# Substitutions in a minibinder against Streptomyces EACC1

How do you bind a surface that combines flexible, positively charged arginines, hydrophobic side chains and the exposed backbone of a strand? Each calls for different chemistry, and any polar group the binder covers needs a replacement for the water it loses. That is the problem at this site on the effector-associated constant component EACC1 from Streptomyces, approached here with a 91-residue minibinder.

Target sequence: MEIVIRLDEPERAEEELRSLYTWLLSEPEFRRHVRLSLASSRAPEPGAQGDMIDVLSLVLGTSLNTGALALSIATWRSTRPRQITVTLERSDGRSVTVTATSPQEAQRAVESLLDNDPGDASGATS

Starting binder: NSNDDEPLILSKNIIVSGKLLKKIAFNALKSVKEVRKLLISAFKEFKKRGSDDPEDFIEFLDDEADKNPDLAIIGQALMQDLERREAAAAN

The predicted pose of the binder on its target:
Amino acid sequence: MEIVIRLDEPERAEEELRSLYTWLLSEPEFRRHVRLSLASSRAPEPGAQGDMIDVLSLVLGTSLNTGALALSIATWRSTRPRQITVTLERSDGRSVTVTATSPQEAQRAVESLLDNDPGDASGATS
Amino acid sequence: NSNDDEPLILSKNIIVSGKLLKKIAFNALKSVKEVRKLLISAFKEFKKRGSDDPEDFIEFLDDEADKNPDLAIIGQALMQDLERREAAAAN
Repeated sequence: MEIVIRLDEPERAEEELRSLYTWLLSEPEFRRHVRLSLASSRAPEPGAQGDMIDVLSLVLGTSLNTGALALSIATWRSTRPRQITVTLERSDGRSVTVTATSPQEAQRAVESLLDNDPGDASGATS
Repeated sequence: NSNDDEPLILSKNIIVSGKLLKKIAFNALKSVKEVRKLLISAFKEFKKRGSDDPEDFIEFLDDEADKNPDLAIIGQALMQDLERREAAAAN
């Protein structure tokens, strides 16, 4: 499963995405089961800003505990001095925008994206 | 700085392309020179284990990542490159 993470603050997005990147990589489980990279979603043609970081890309391994990932992202967000709006988008176009201040609500929002396979009860396995 | 475009050859079996060095530098917010230095230093310690297997080097970097977060970034990039190359070879 591929997830793209964006932030709703273009001026600080690179700084905060690097913070999240480092946060996730500090955990051995995520280092081993998630492939992370910082990237630019902009084509090099527009304005010569082709190397500005505006996304964190995640490729989730099949053995990854998605609930643990959701908790980690929510916890990281709670550590930031300002409330950050985080958008997570799946490769199929489904997305969630996390605006909640509660880490538990933020965690549930991320989990709903990661477990969103309606009609087959796959959420019961997370 | 033509050195920034050159591959880093750590051993017969562990070669980091110039493109991969630039990707690591981009993700770590470091210069290619700093990334080369980190890789050389880490490989010097790894070499004491008597292996030149790329998977063993990646595992070593993961073991050391708690001490130095930059090694986590390097390990991620090397693992993704190895997986990409293995997927291409399987086809």

Nothing here is measured: both the structures and the effects on binding are computed predictions. Each variant is compared with the template, meaning the best design so far, which at first is the starting binder. All substitutions are in the binder.

## E83H

Carrying E83H, the binder is predicted to bind worse than the template. E83, in helix 4, lies against the target's R35 and forms a salt bridge with it. Histidine hardly reaches that arginine, and elsewhere the binder's N27 loses its hydrogen bond to the target's Y21. Histidine is mostly uncharged at neutral pH, so the missing charge pair is a plausible cause. The template keeps E83.

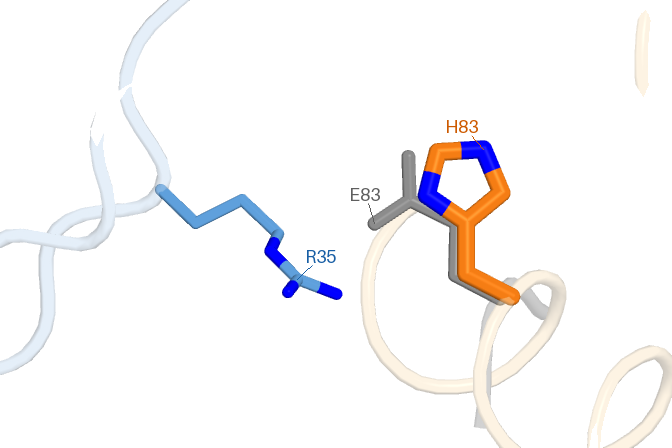
E83H beside the target's R35, with the old side chain in gray, the new one in orange and the target in blue. Throughout, dashed lines are the polar contacts of just the one model drawn; the text counts only contacts that most of the models share.

## Q76V

If Q76V is applied to the binder, predicted binding goes down sharply. Q76, also in helix 4, rests against the target's L25 and hydrogen bonds to the backbone of its R31, V34 and L36. With valine, the binder cannot be placed reliably on the target. Valine's short, nonpolar side chain can make none of those hydrogen bonds, which probably explains the loss. Q76 stays.

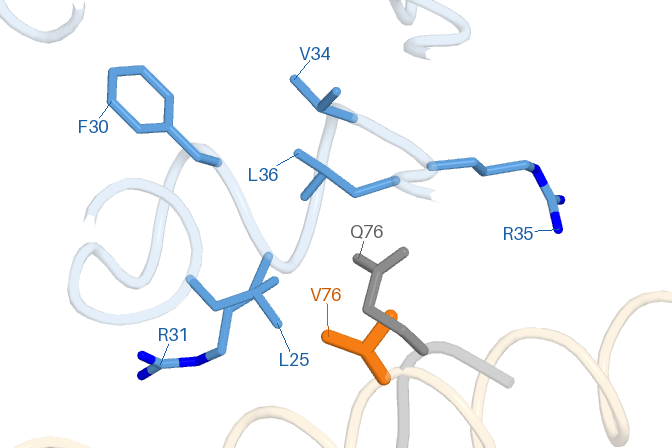
Q76V with the target's L25, R31, V34 and L36.

## Q76E

With Q76E in place, predicted binding falls. Glutamate keeps the contact with the target's L25 and the hydrogen bond to L36, and adds a salt bridge to R35, but the bonds to the R31 and V34 backbone disappear. The binder's N27 also loses hydrogen bonds to the target's R18 and L38, binder F26 trades target D51 for E14, and binder Q80 gains a hydrogen bond to target S37.

Glutamate has nearly the shape of glutamine, but its carboxylate cannot donate hydrogen bonds to backbone carbonyls. The new salt bridge apparently does not make up for that, and the substitution is dropped.

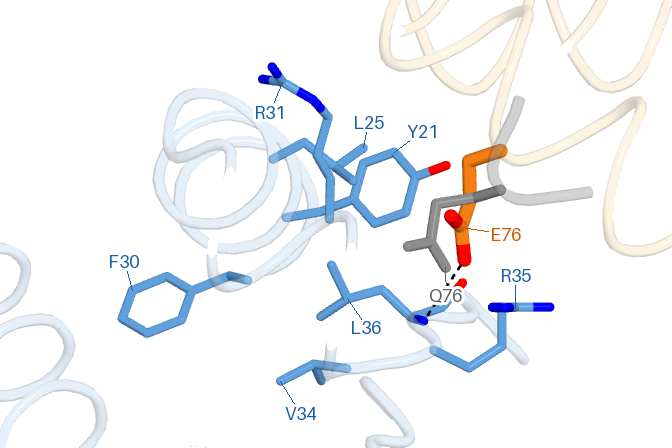
Q76E among the target's L25, R31, V34, R35 and L36.

## A72Y

Now, when it comes to A72Y, modelled binding gets much worse. A72 in helix 4 sets its methyl group against the target's L25, whereas the tyrosine variant has no dependable bound arrangement. The likely reason is that the helix approaches too closely here to admit an aromatic ring. Alanine remains.

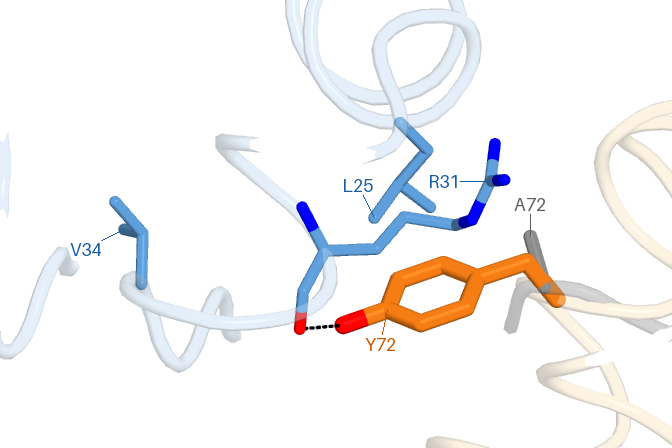
A72Y near the target's L25, R31 and V34.

## Q76N

The short version for Q76N: likely no change in predicted binding. Like glutamine, asparagine touches the target's L25 and hydrogen bonds to the backbone of R31, V34 and L36, and it also contacts R35. The binder's Q80 loses its bond to target L36, and binder E83 its close packing with target R35, at no evident net cost. Set beside valine and glutamate, this suggests that the amide matters more than its exact reach. The template keeps glutamine.

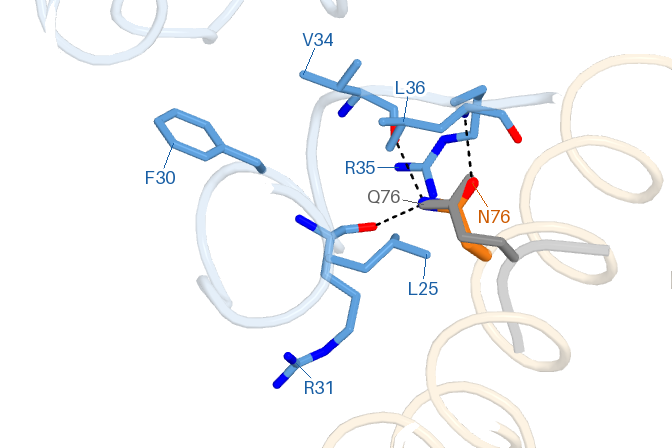
Q76N with the target's L25, R31, V34, R35 and L36.

## L29F

The thing to know about L29F is that it leaves the predicted interaction about where it was. L29 sits in a binder loop and leans on the target's R18, and phenylalanine does the same. The larger ring finds no additional partner, and the substitution is not kept.

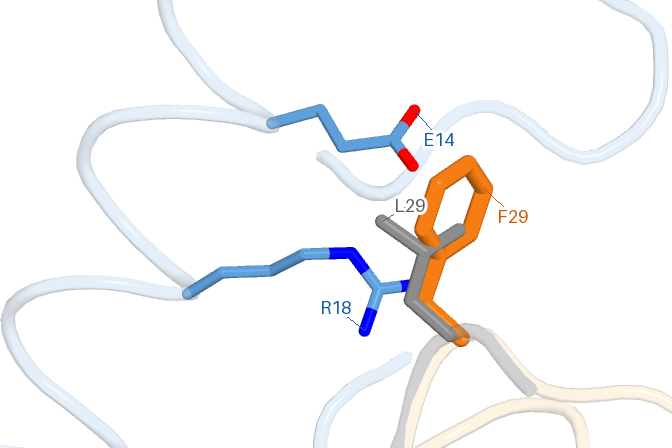
L29F beside the target's E14 and R18.

## D62I

Carrying D62I, the binder is expected to bind much like the template. D62, in helix 3, forms salt bridges with the target's R31 and R32, while its backbone hydrogen bonds to R31. Isoleucine keeps the backbone bond and replaces the salt bridges with packing against both arginines. Meanwhile, binder D63 picks up a salt bridge to target R32, and binder A72 gains contact with target R31.

Arginine has a hydrocarbon stem as well as a charged tip, so nonpolar contact and a neighbor's new charge pair may offset the lost aspartate. The template is unchanged.

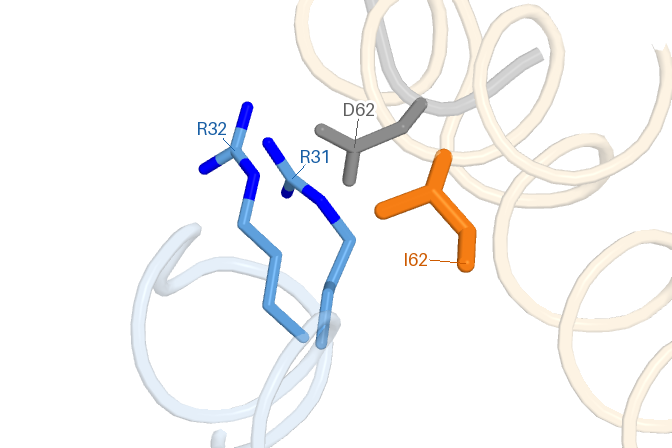
D62I against the target's R31 and R32.

## N27Q

If N27Q is applied to the binder, predicted binding goes up. N27, in helix 1, hydrogen bonds to the target's Y21 and the backbone of L38, and uses its own backbone to bond to R18. Glutamine preserves all of this while its packing shifts from the target's Y21 and L38 to S37 and L38. Elsewhere, binder E83 loses its packing against target R35 but retains the salt bridge.

The extra methylene may let the amide sit more comfortably along the target's strand. This variant becomes the template.

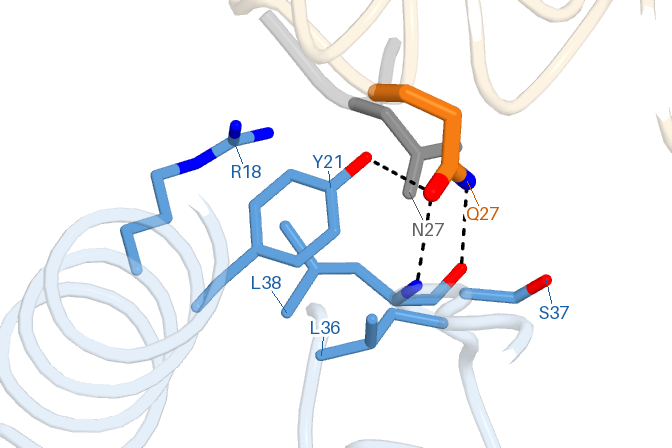
N27Q with the target's R18, Y21, S37 and L38.

## D62F

With D62F in place, predicted binding rises above that of the N27Q template. Phenylalanine gives up aspartate's salt bridges, lies against the target's R31 and R32, and keeps the backbone hydrogen bond to R31. The binder's E59 and D63 both gain salt bridges to target R32.

A reasonable reading is that position 62 now covers the arginines while neighboring acids answer their charge. Isoleucine made similar contacts without engaging E59, though on a different template. D62F is carried forward, giving N27Q/D62F.

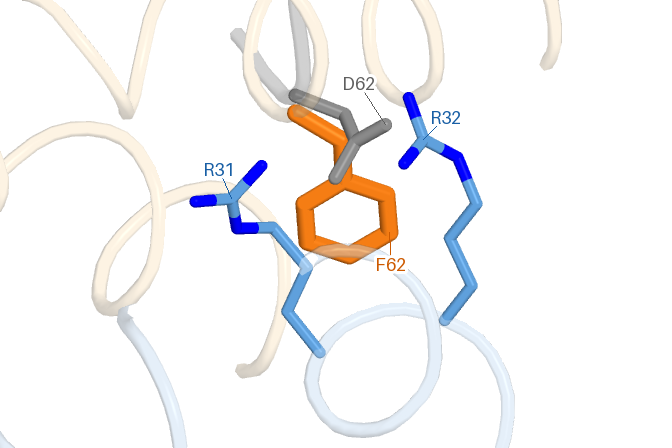
D62F against the target's R31 and R32.

## D66L

Now, when it comes to D66L, computed binding gets far worse. D66, a turn beyond F62 in helix 3, forms a salt bridge with the target's R31. Leucine touches the target's P28 instead, and F62 loses contact with target R32.

Swapping an acid for a hydrophobe evidently does not work everywhere. In this template D66 is the remaining acid paired with R31, and no neighbor takes over, which may be why removing it costs so much. D66 stays.

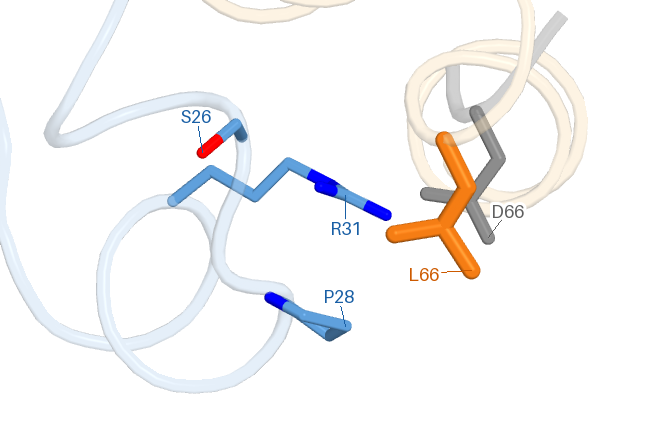
D66L near the target's S26, P28 and R31.

## Q76R

The short version for Q76R: much worse binding is expected. Where glutamine fits between the target's L25 and the backbone of R31, V34 and L36, arginine yields no trustworthy complex. It can donate hydrogen bonds, but it is longer and brings positive charge close to the target's R31 and R35, so crowding and repulsion are both plausible. It is not kept.

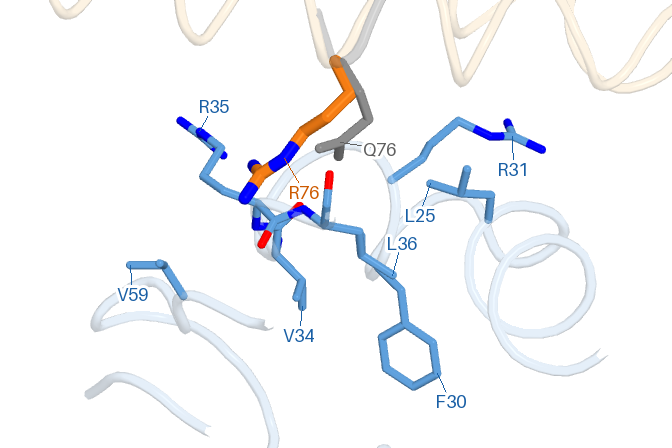
Q76R laid onto the earlier design's pose, with the target's L25, R31, V34, R35 and L36.

## D66W

The thing to know about D66W is that it greatly weakens the predicted interaction. Tryptophan cannot reproduce aspartate's salt bridge to the target's R31, and the binder's placement becomes too uncertain to read new contacts. Bulk may contribute, but what this variant shares with D66L is the loss of the carboxylate. The template again keeps D66.

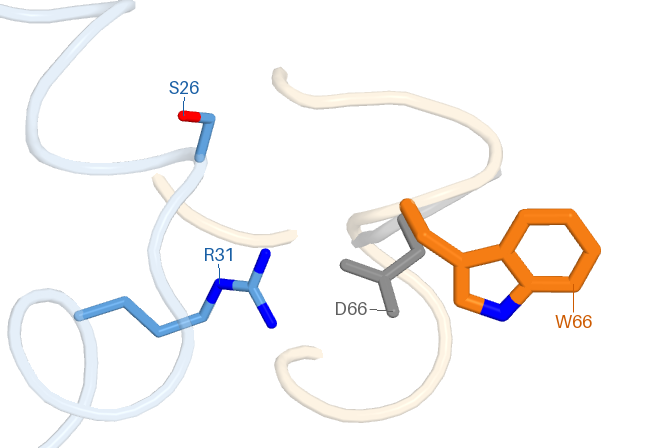
D66W laid onto the earlier design's pose, near the target's S26 and R31.

## L29F on the N27Q/D62F template

Carrying L29F, the updated binder is predicted to bind about as well as the template. Leucine and phenylalanine again both rest against the target's R18. The same result in two backgrounds suggests that this loop position accepts either hydrophobe. Leucine is retained.

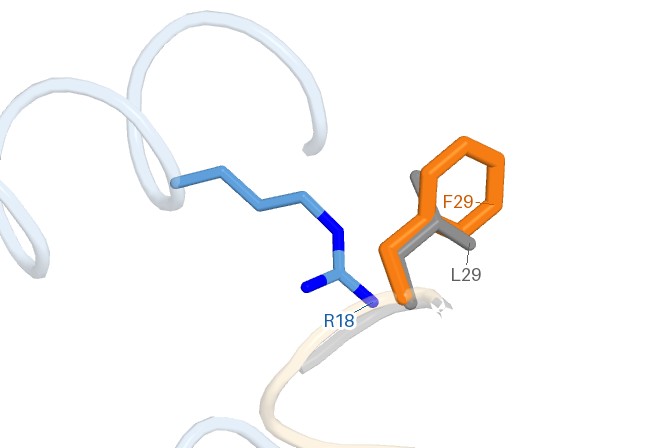
L29F beside the target's R18.

## Q27V

If Q27V is applied to the binder, modelled binding goes down. Valine keeps the backbone hydrogen bond to the target's R18 and touches Y21. It loses glutamine's hydrogen bonds to target Y21 and the L38 backbone, along with the packing against S37 and L38. A small nonpolar contact seems a poor exchange for an amide that links the target's helix and strand. Q27 stays.

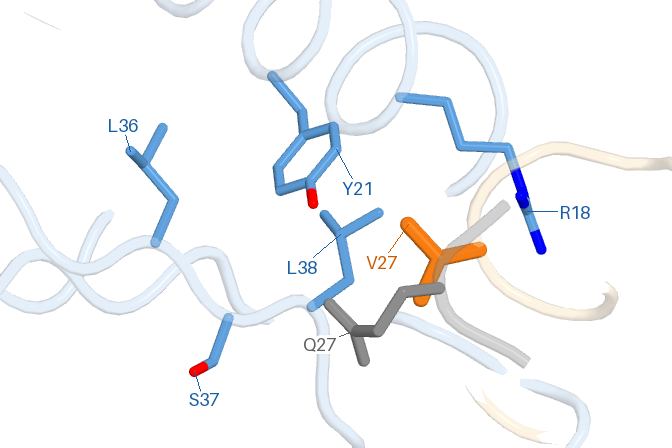
Q27V with the target's R18, Y21, S37 and L38.

## F62M

With F62M in place, predicted binding stays roughly level. Methionine lies along the target's R31 and R32 as phenylalanine does, and the backbone hydrogen bond to R31 persists. An aromatic ring therefore appears unnecessary, provided the side chain offers enough nonpolar reach. The template keeps F62.

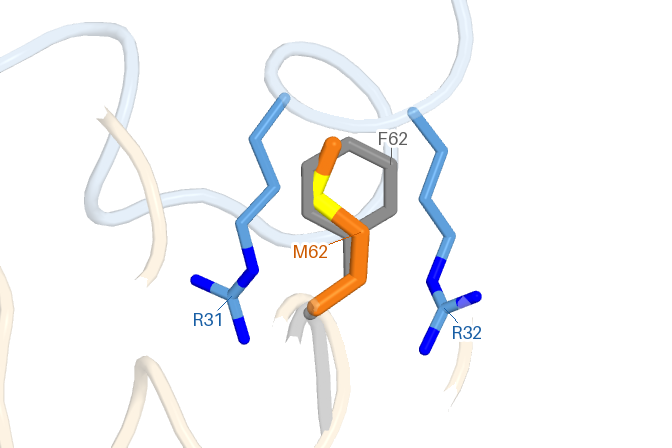
F62M against the target's R31 and R32.

## D63S

Now, when it comes to D63S, predicted binding gets worse. D63 in helix 3 forms a salt bridge with the target's R32, whereas the small, neutral serine makes no lasting contact with the target. This supports the idea that a hydrophobe at binder position 62 works together with nearby acids, and that E59 does not fully cover for D63. The aspartate remains.

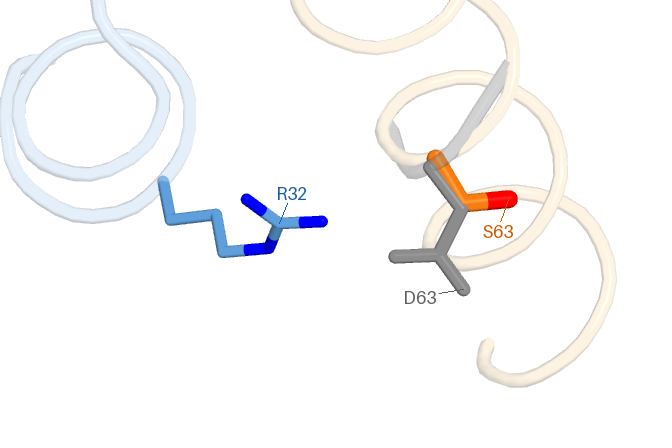
D63S beside the target's R32.

## I73W

The short version for I73W: far worse predicted binding. I73, in helix 4, sits against the target's Y21. Tryptophan touches both Y21 and L38, but the binder's Q27 loses its hydrogen bond to Y21. The large indole probably crowds the region that Q27 uses, so added contact comes at the expense of a well-placed polar interaction. I73 is retained.

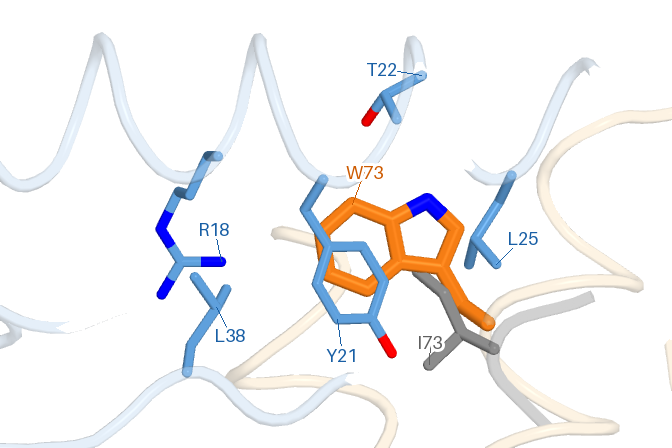
I73W among the target's R18, Y21, T22, L25 and L38.

## The resulting design: N27Q/D62F

The best design overall is N27Q/D62F. It is predicted to bind far better than the starting binder, and its interface is modelled with confidence.

Final sequence: NSNDDEPLILSKNIIVSGKLLKKIAFQALKSVKEVRKLLISAFKEFKKRGSDDPEDFIEFLFDEADKNPDLAIIGQALMQDLERREAAAAN

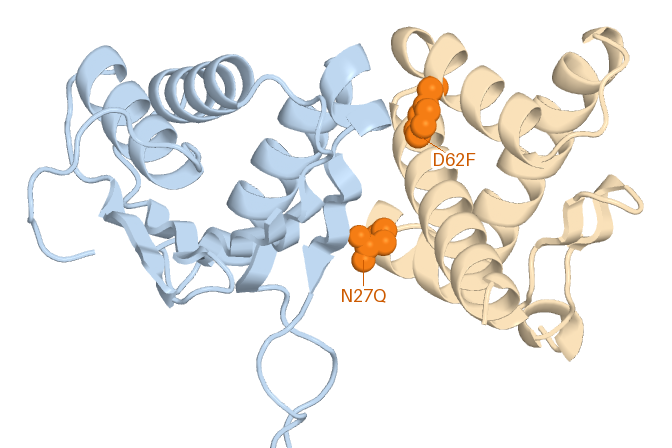
The whole final complex, with the target in pale blue, the binder in pale orange and the N27Q/D62F side chains as orange spheres.

## What this target wants from a binder

The predictions favor amides facing the target's exposed backbone. Binder position 76 takes glutamine or asparagine to bond with the target's R31, V34 and L36, while glutamate does worse and valine and arginine much worse. At binder position 27, glutamine is the best of the residues tried for linking the target's Y21 and L38.

Around the target's R31 and R32, they favor a sizable hydrophobe flanked by acids: phenylalanine or methionine at binder position 62, D66 paired with R31, and D63 paired with R32. The binder's E59 also pairs with R32, though it is never varied. Binder position 83 is better left as glutamate, facing target R35.

The nonpolar contacts differ in how much room they seem to have. Binder position 29 accepts leucine or phenylalanine, but A72 against target L25 and I73 against target Y21 fare much better than the aromatics tried there. The binder's F26, A65, M79 and Q80 complete the interface, with their preferences untested. On these predictions, avoid bulky rings at 72 and 73, avoid removing the acids at 63, 66 and 83, and keep the amides at 27 and 76.